Shaping a nanobody against a barstar domain protein

A tryptophan, the bulkiest of side chains, marks this mostly helical site on a barstar (barnase inhibitor) domain-containing protein from Planctomycetia.

Target sequence: MDRTTFEINGNSFQDFAGFVAEFNREFVTHVGGKWNGNLDAFNDYLSWTNAHSIIRWSNSAKSRNDLGHDAMADWLSDNLQKCHPSNRPSVHSRLDNAKNKNGPTLFDTLVEIMQMNAEYVTLQLA

Starting nanobody: DVQLQASGGGSVQAGGSLRLSCVASQNILDFYYLGWYRQVPGSQRERVALIYILLIKYAGSVEGRFTISRDNAKNSIYLQMNNLKPEDSAVYYCRARNNGDYWGQGTQVTVSS

That tryptophan is the target's W75. Numbering is sequential along each chain, not by an antibody scheme. Structures and outcomes are all computed, so every statement about binding is a prediction from a modelled interface. Each trial makes swaps in the template, the best nanobody so far, and is compared with it. Swapped residues are always the nanobody's, and their partners the target's.

In CDR2, Y52 rests on the target's D40 and I56 on H84, while N99 in CDR3 contacts E112. Would Y52W+I56A+N99L be predicted to help or hurt binding? Hurt, badly. W52 reaches N43 and M116, A56 keeps H84, and L99 adds Q115. The nanobody's Y33 stops packing against N43 and M116, so the larger ring may displace a useful neighbour.

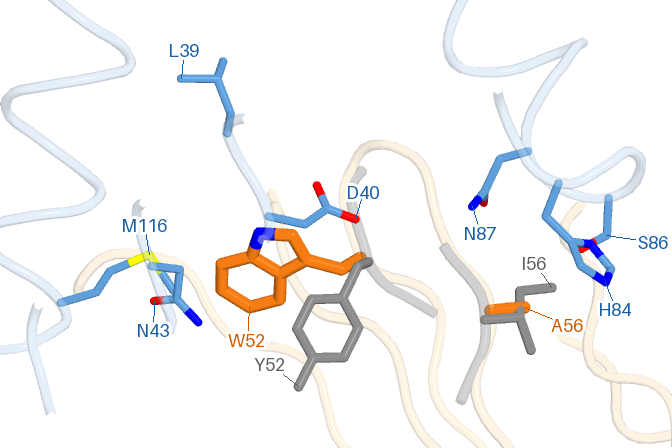
Y52W and I56A near target D40, N43, H84 and M116, with old side chains gray, new ones orange and target residues blue. Throughout, dashed lines are the polar contacts of just the one model drawn; only those that persist from model to model count as bonds in the text.

L54 in CDR2 nestles against the target's W75, N79 and C83, while R97 and N99 in CDR3 meet M116 and E112. Is L54D+R97K+N99S expected to raise or lower affinity? To lower it sharply. No reliable pose emerges. Burying a carboxylate beside W75 and the acidic D40 is a plausible cost.

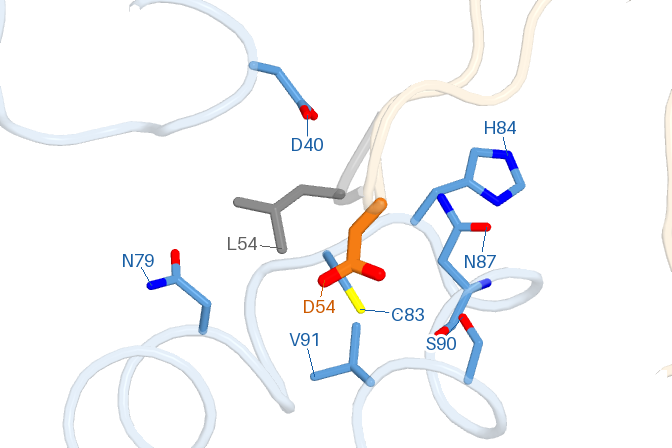
L54D laid onto the template's pose, near target D40, N79 and C83.

Y32 in CDR1 lies across the target's T109, E112 and M116, while I53 and L54 share W75. Where does Y32E+I53Y+L54I stand in predicted binding? Far behind the template. The model cannot place it with confidence. Glutamate might repel E112, and the reshaped CDR2 might fit poorly.

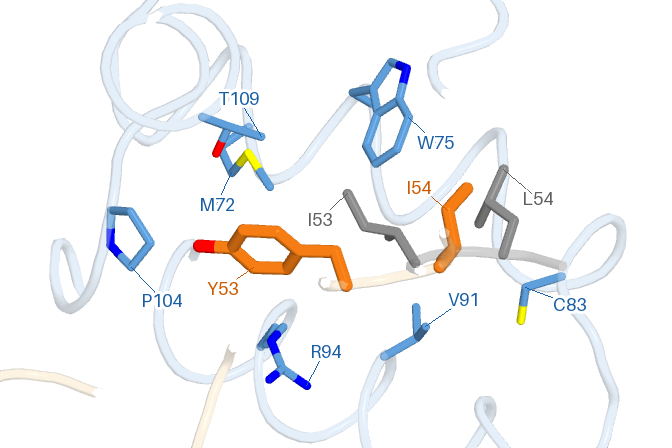
L54I and I53Y near target W75, C83 and V91.

Along CDR2, I51 grazes the target's N87, Y52 covers D40, and I53 touches W75. Would I51L+Y52L+I53V help or hurt in the model? Hurt, severely. The pose is again uncertain, leaving no contacts to explain why such mild-looking swaps cost so much.

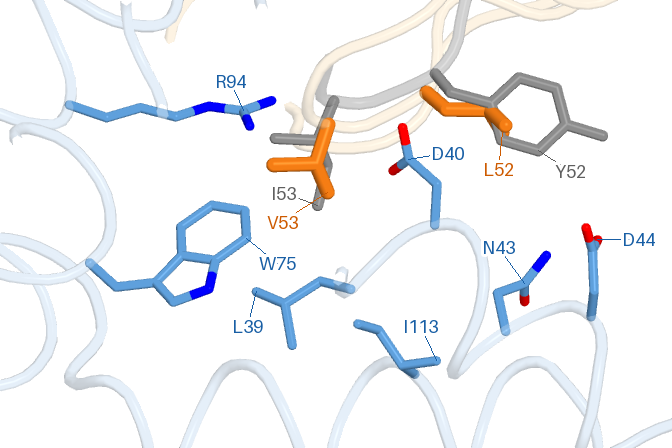
I53V and Y52L near target L39, D40 and W75.

L29 in CDR1 leans on the target's S90 and R94, L54 on W75, and L55 on D40. Is L29R+L54M+L55K expected to enhance or reduce affinity? To reduce it greatly. M54 reaches K82 and K55 forms a salt bridge with D44, but both lose backbone hydrogen bonds to N87, and R29 leaves R94. The new charge pair apparently cannot repay those losses.

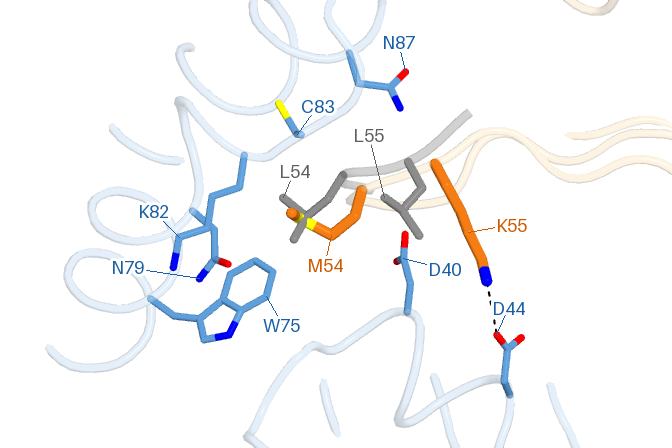
L54M and L55K near target D40, D44, W75 and N87.

L55 packs against the target's D40, and its backbone hydrogen-bonds to D40 and N87. Where does L55G rank for predicted binding? Ahead of the template, which it replaces. Both backbone bonds survive, and framework R70 settles against S90, though N99 lets go of E112. The backbone seems to do the work here, and glycine may let the loop turn with less strain.

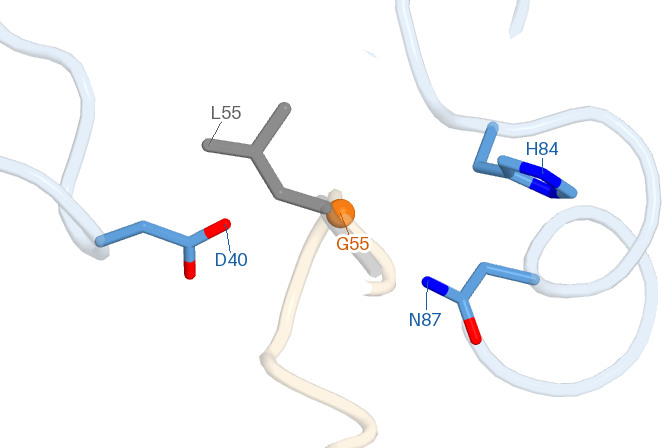
L55G near target D40, H84 and N87.

G55 now binds the target's D40 and N87, I56 touches H84, and R97 bonds to the M116 backbone. Would G55L+I56T+R97K help or hurt modelled binding? Hurt, by a wide margin. The pose shifts, L55 loses those backbone bonds, and neither T56 nor K97 keeps a steady contact. Undoing the glycine probably contributes, but leucine made those bonds originally, so it hardly explains everything.

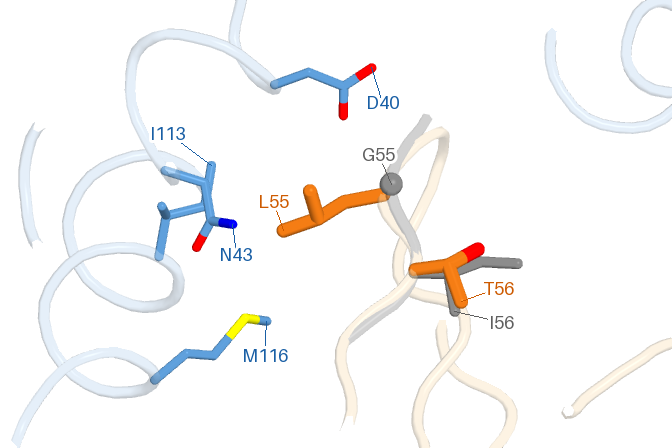
G55L and I56T, with the old binder laid onto the new pose, near target D40, N43 and M116.

In CDR1, L29 touches the target's S90 and R94, Y32 hydrogen-bonds to E112, and Y33 to N43. Is L29R+Y32R+Y33F expected to strengthen or weaken binding? To weaken it greatly. R32 pairs with E112 but sits near the positive R94 and gives up T109 and M116, while F33 cannot bond to N43. Repulsion and lost packing may outweigh the salt bridge.

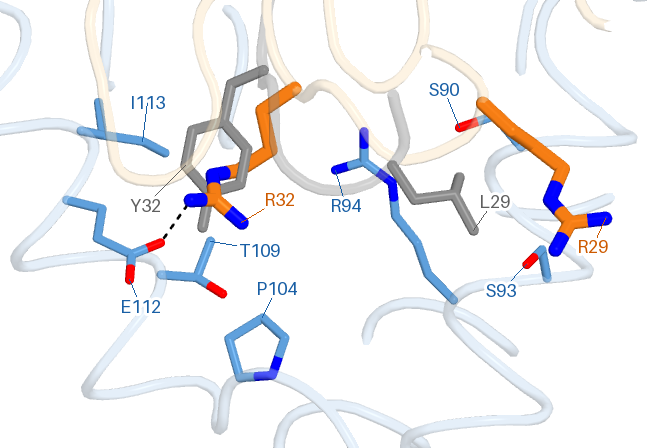
Y32R and L29R near target S90, R94 and E112.

I53 packs against the target's L39 and W75, L54 against W75, N79 and C83, and N99 contacts Q115. Where is I53W+L54G+N99R predicted to stand? Far behind the template. No trustworthy pose is found. Tryptophan may overfill one space while glycine empties the next.

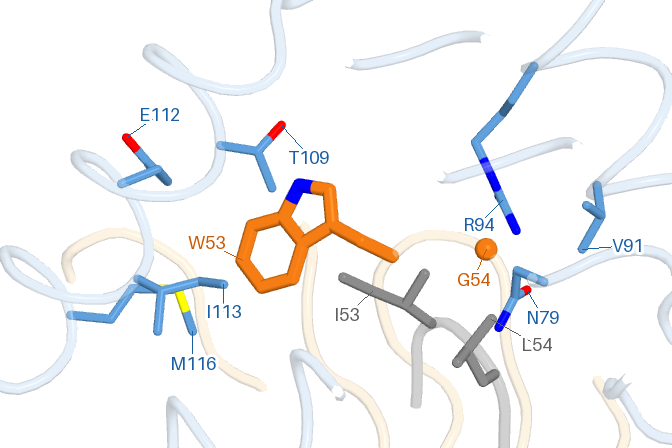
I53W and L54G near target N79, V91 and R94.

L29 still meets the target's S90 and R94, R97 the M116 backbone, and N99 Q115. Would L29W+R97K+N99G be predicted to help or hurt? Help, and this becomes the template. W29 has no steady partner, but the nanobody's F31 packs against S90 and R94. K97 hydrogen-bonds to N43 and N117, and the G99 backbone to E112. A better-seated CDR3 could explain the gain, though no single swap can be credited.

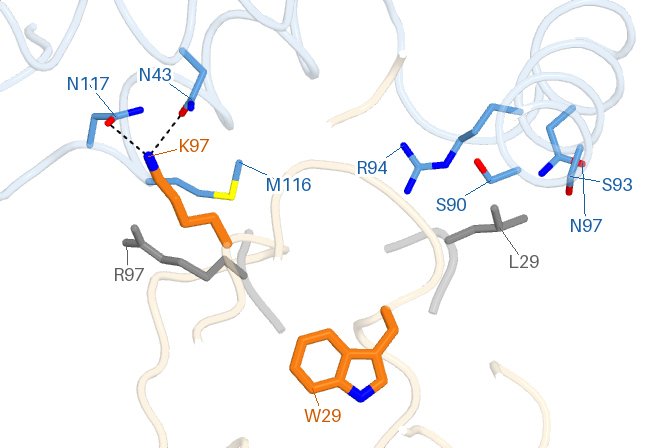
R97K and L29W near target N43, R94, M116 and N117.

Y32 and Y33 both cover the target's I113 and M116, and L54 sits against W75. Is Y32L+Y33R+L54F expected to raise or lower affinity? To lower it steeply. F54 adds L76 and V91, but L32 loses T109 and the hydrogen bond to E112, and R33 leaves I113. Extra CDR2 packing seems a poor trade for the weakened CDR1 contacts.

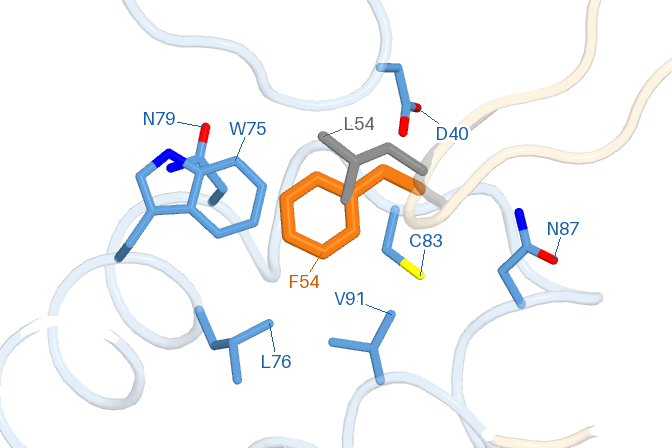
L54F near target W75, L76 and V91.

D30 in CDR1 brushes the target's S90 and R94, Y33 touches L39, N43, I113 and M116, and I56 meets H84. Where does D30N+Y33P+I56F fall in predicted binding? Behind the template. N30 hydrogen-bonds to S90 and S93, and F56 keeps H84, but P33 retains only M116. Proline offers no hydrogen bond donor and may bend the loop unfavourably.

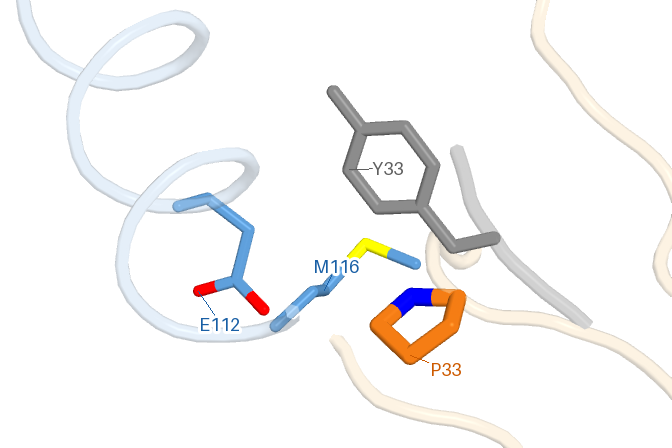
Y33P, with the old binder laid onto the new pose, near target E112 and M116.

F31 packs against the target's S90 and R94, G55 bonds to D40 and N87, and G100 in CDR3 skims M116. Would F31V+G55N+G100W help or hurt in the model? Hurt, considerably. N55 keeps its backbone bonds, but V31 loses the packing, W100 finds no lasting partner, and the nanobody's Y32 loses its bond to E112. A disturbed CDR1 or the loss of flexible glycines could be responsible.

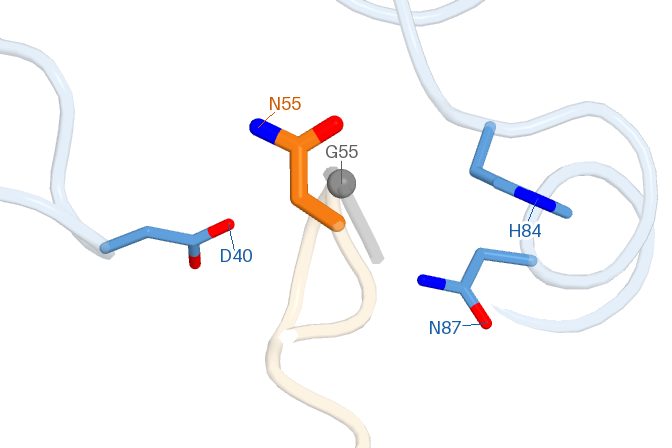
G55N near target D40, H84 and N87.

Y33 spans the target's L39, N43, I113 and M116, I53 packs against W75, and K97 bonds to N43 and N117. Is Y33D+I53L+K97R expected to enhance or reduce affinity? To enhance it, giving a new template. D33 hydrogen-bonds to N43, and L53 trades W75 for L39 and R94. R97 keeps lysine's partners and adds a bond to the M116 backbone. Together these polar links may compensate for the lost ring.

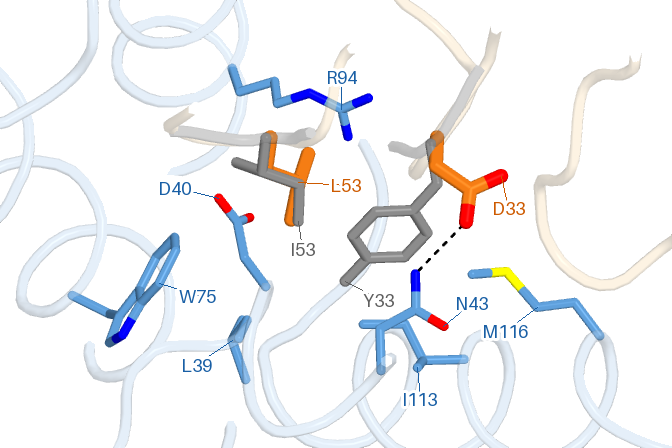
I53L and Y33D near target L39, N43, W75 and R94.

Y32 hydrogen-bonds to the target's E112, L53 lies against L39 and R94, and G99 pairs backbones with M116. Where does Y32F+L53E+G99V stand in predicted binding? Far behind the template. F32 loses T109 and the E112 bond, and V99 scarcely reaches the target. E53 forms a salt bridge with R94 but sits close to D40, where repulsion may cancel the benefit.

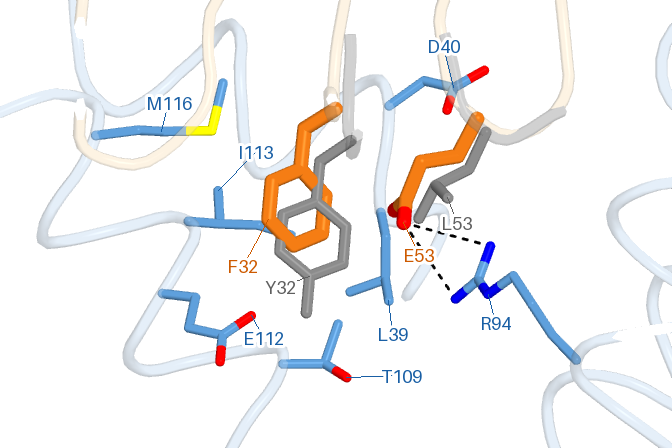
L53E and Y32F near target L39, D40, R94 and E112.

R97 hydrogen-bonds to the target's N43, N117 and M116 backbone. Would R97S be predicted to help or hurt? Hurt, heavily. S97 still touches M116 but makes none of those bonds, and the nanobody's R70 loses its bond to N87. Serine is presumably too short to bridge these partners.

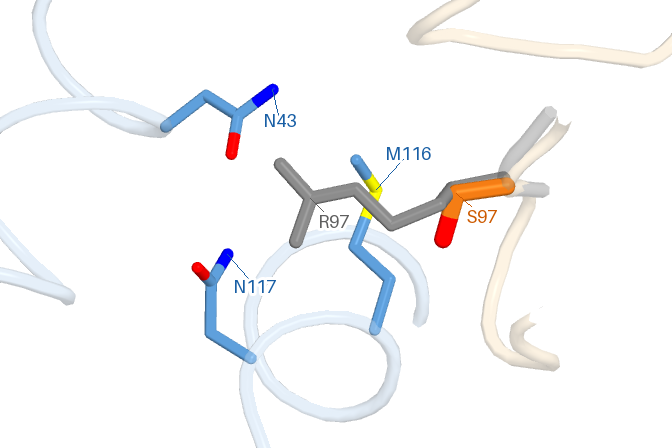
R97S near target N43, M116 and N117.

The best design overall carries L29W+Y33D+I53L+L55G+N99G, with arginine restored at 97. It is predicted to bind far better than the starting nanobody, through a confidently modelled interface.

Final nanobody: DVQLQASGGGSVQAGGSLRLSCVASQNIWDFYDLGWYRQVPGSQRERVALIYLLGIKYAGSVEGRFTISRDNAKNSIYLQMNNLKPEDSAVYYCRARNGGDYWGQGTQVTVSS

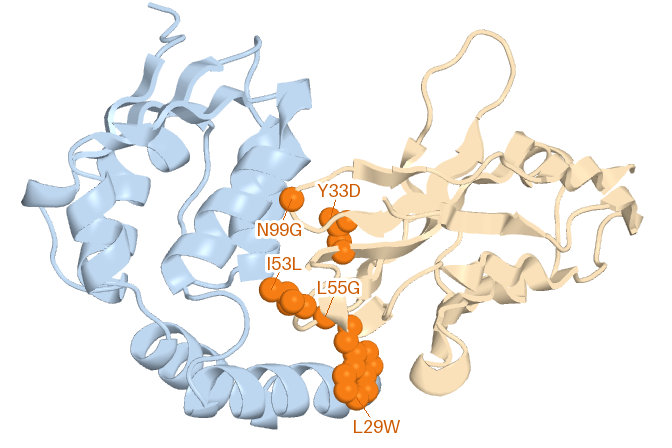
The final complex, with the target pale blue, the nanobody pale orange and side chains that differ from the start as orange spheres.

What does this target want? The predictions favor a CDR2 whose backbone at 53 to 55 hydrogen-bonds to the target's D40, with 54 and 55 also engaging N87. They favor glycine at 55, leucine at 54 against W75, N79 and C83, and a medium aliphatic side chain at 53. The nanobody's Y52 covers D40, while its R47 and K57 pair with D44.

Elsewhere, they favor tyrosine at 32, with its ring on the target's I113 and M116 and its hydroxyl toward E112. Position 33 suits a hydrogen-bonding partner for N43, 97 a long basic side chain reaching N43 and N117, and 99 a glycine whose backbone can approach M116. Only the preferences at 55 and 97 are tested by single swaps, so the rest are less certain.

The predictions argue against shortening 97 to serine and, more tentatively, against acids beside the target's D40, arginines near its R94, and new salt bridges or bulk gained at the expense of existing hydrogen bonds and packing.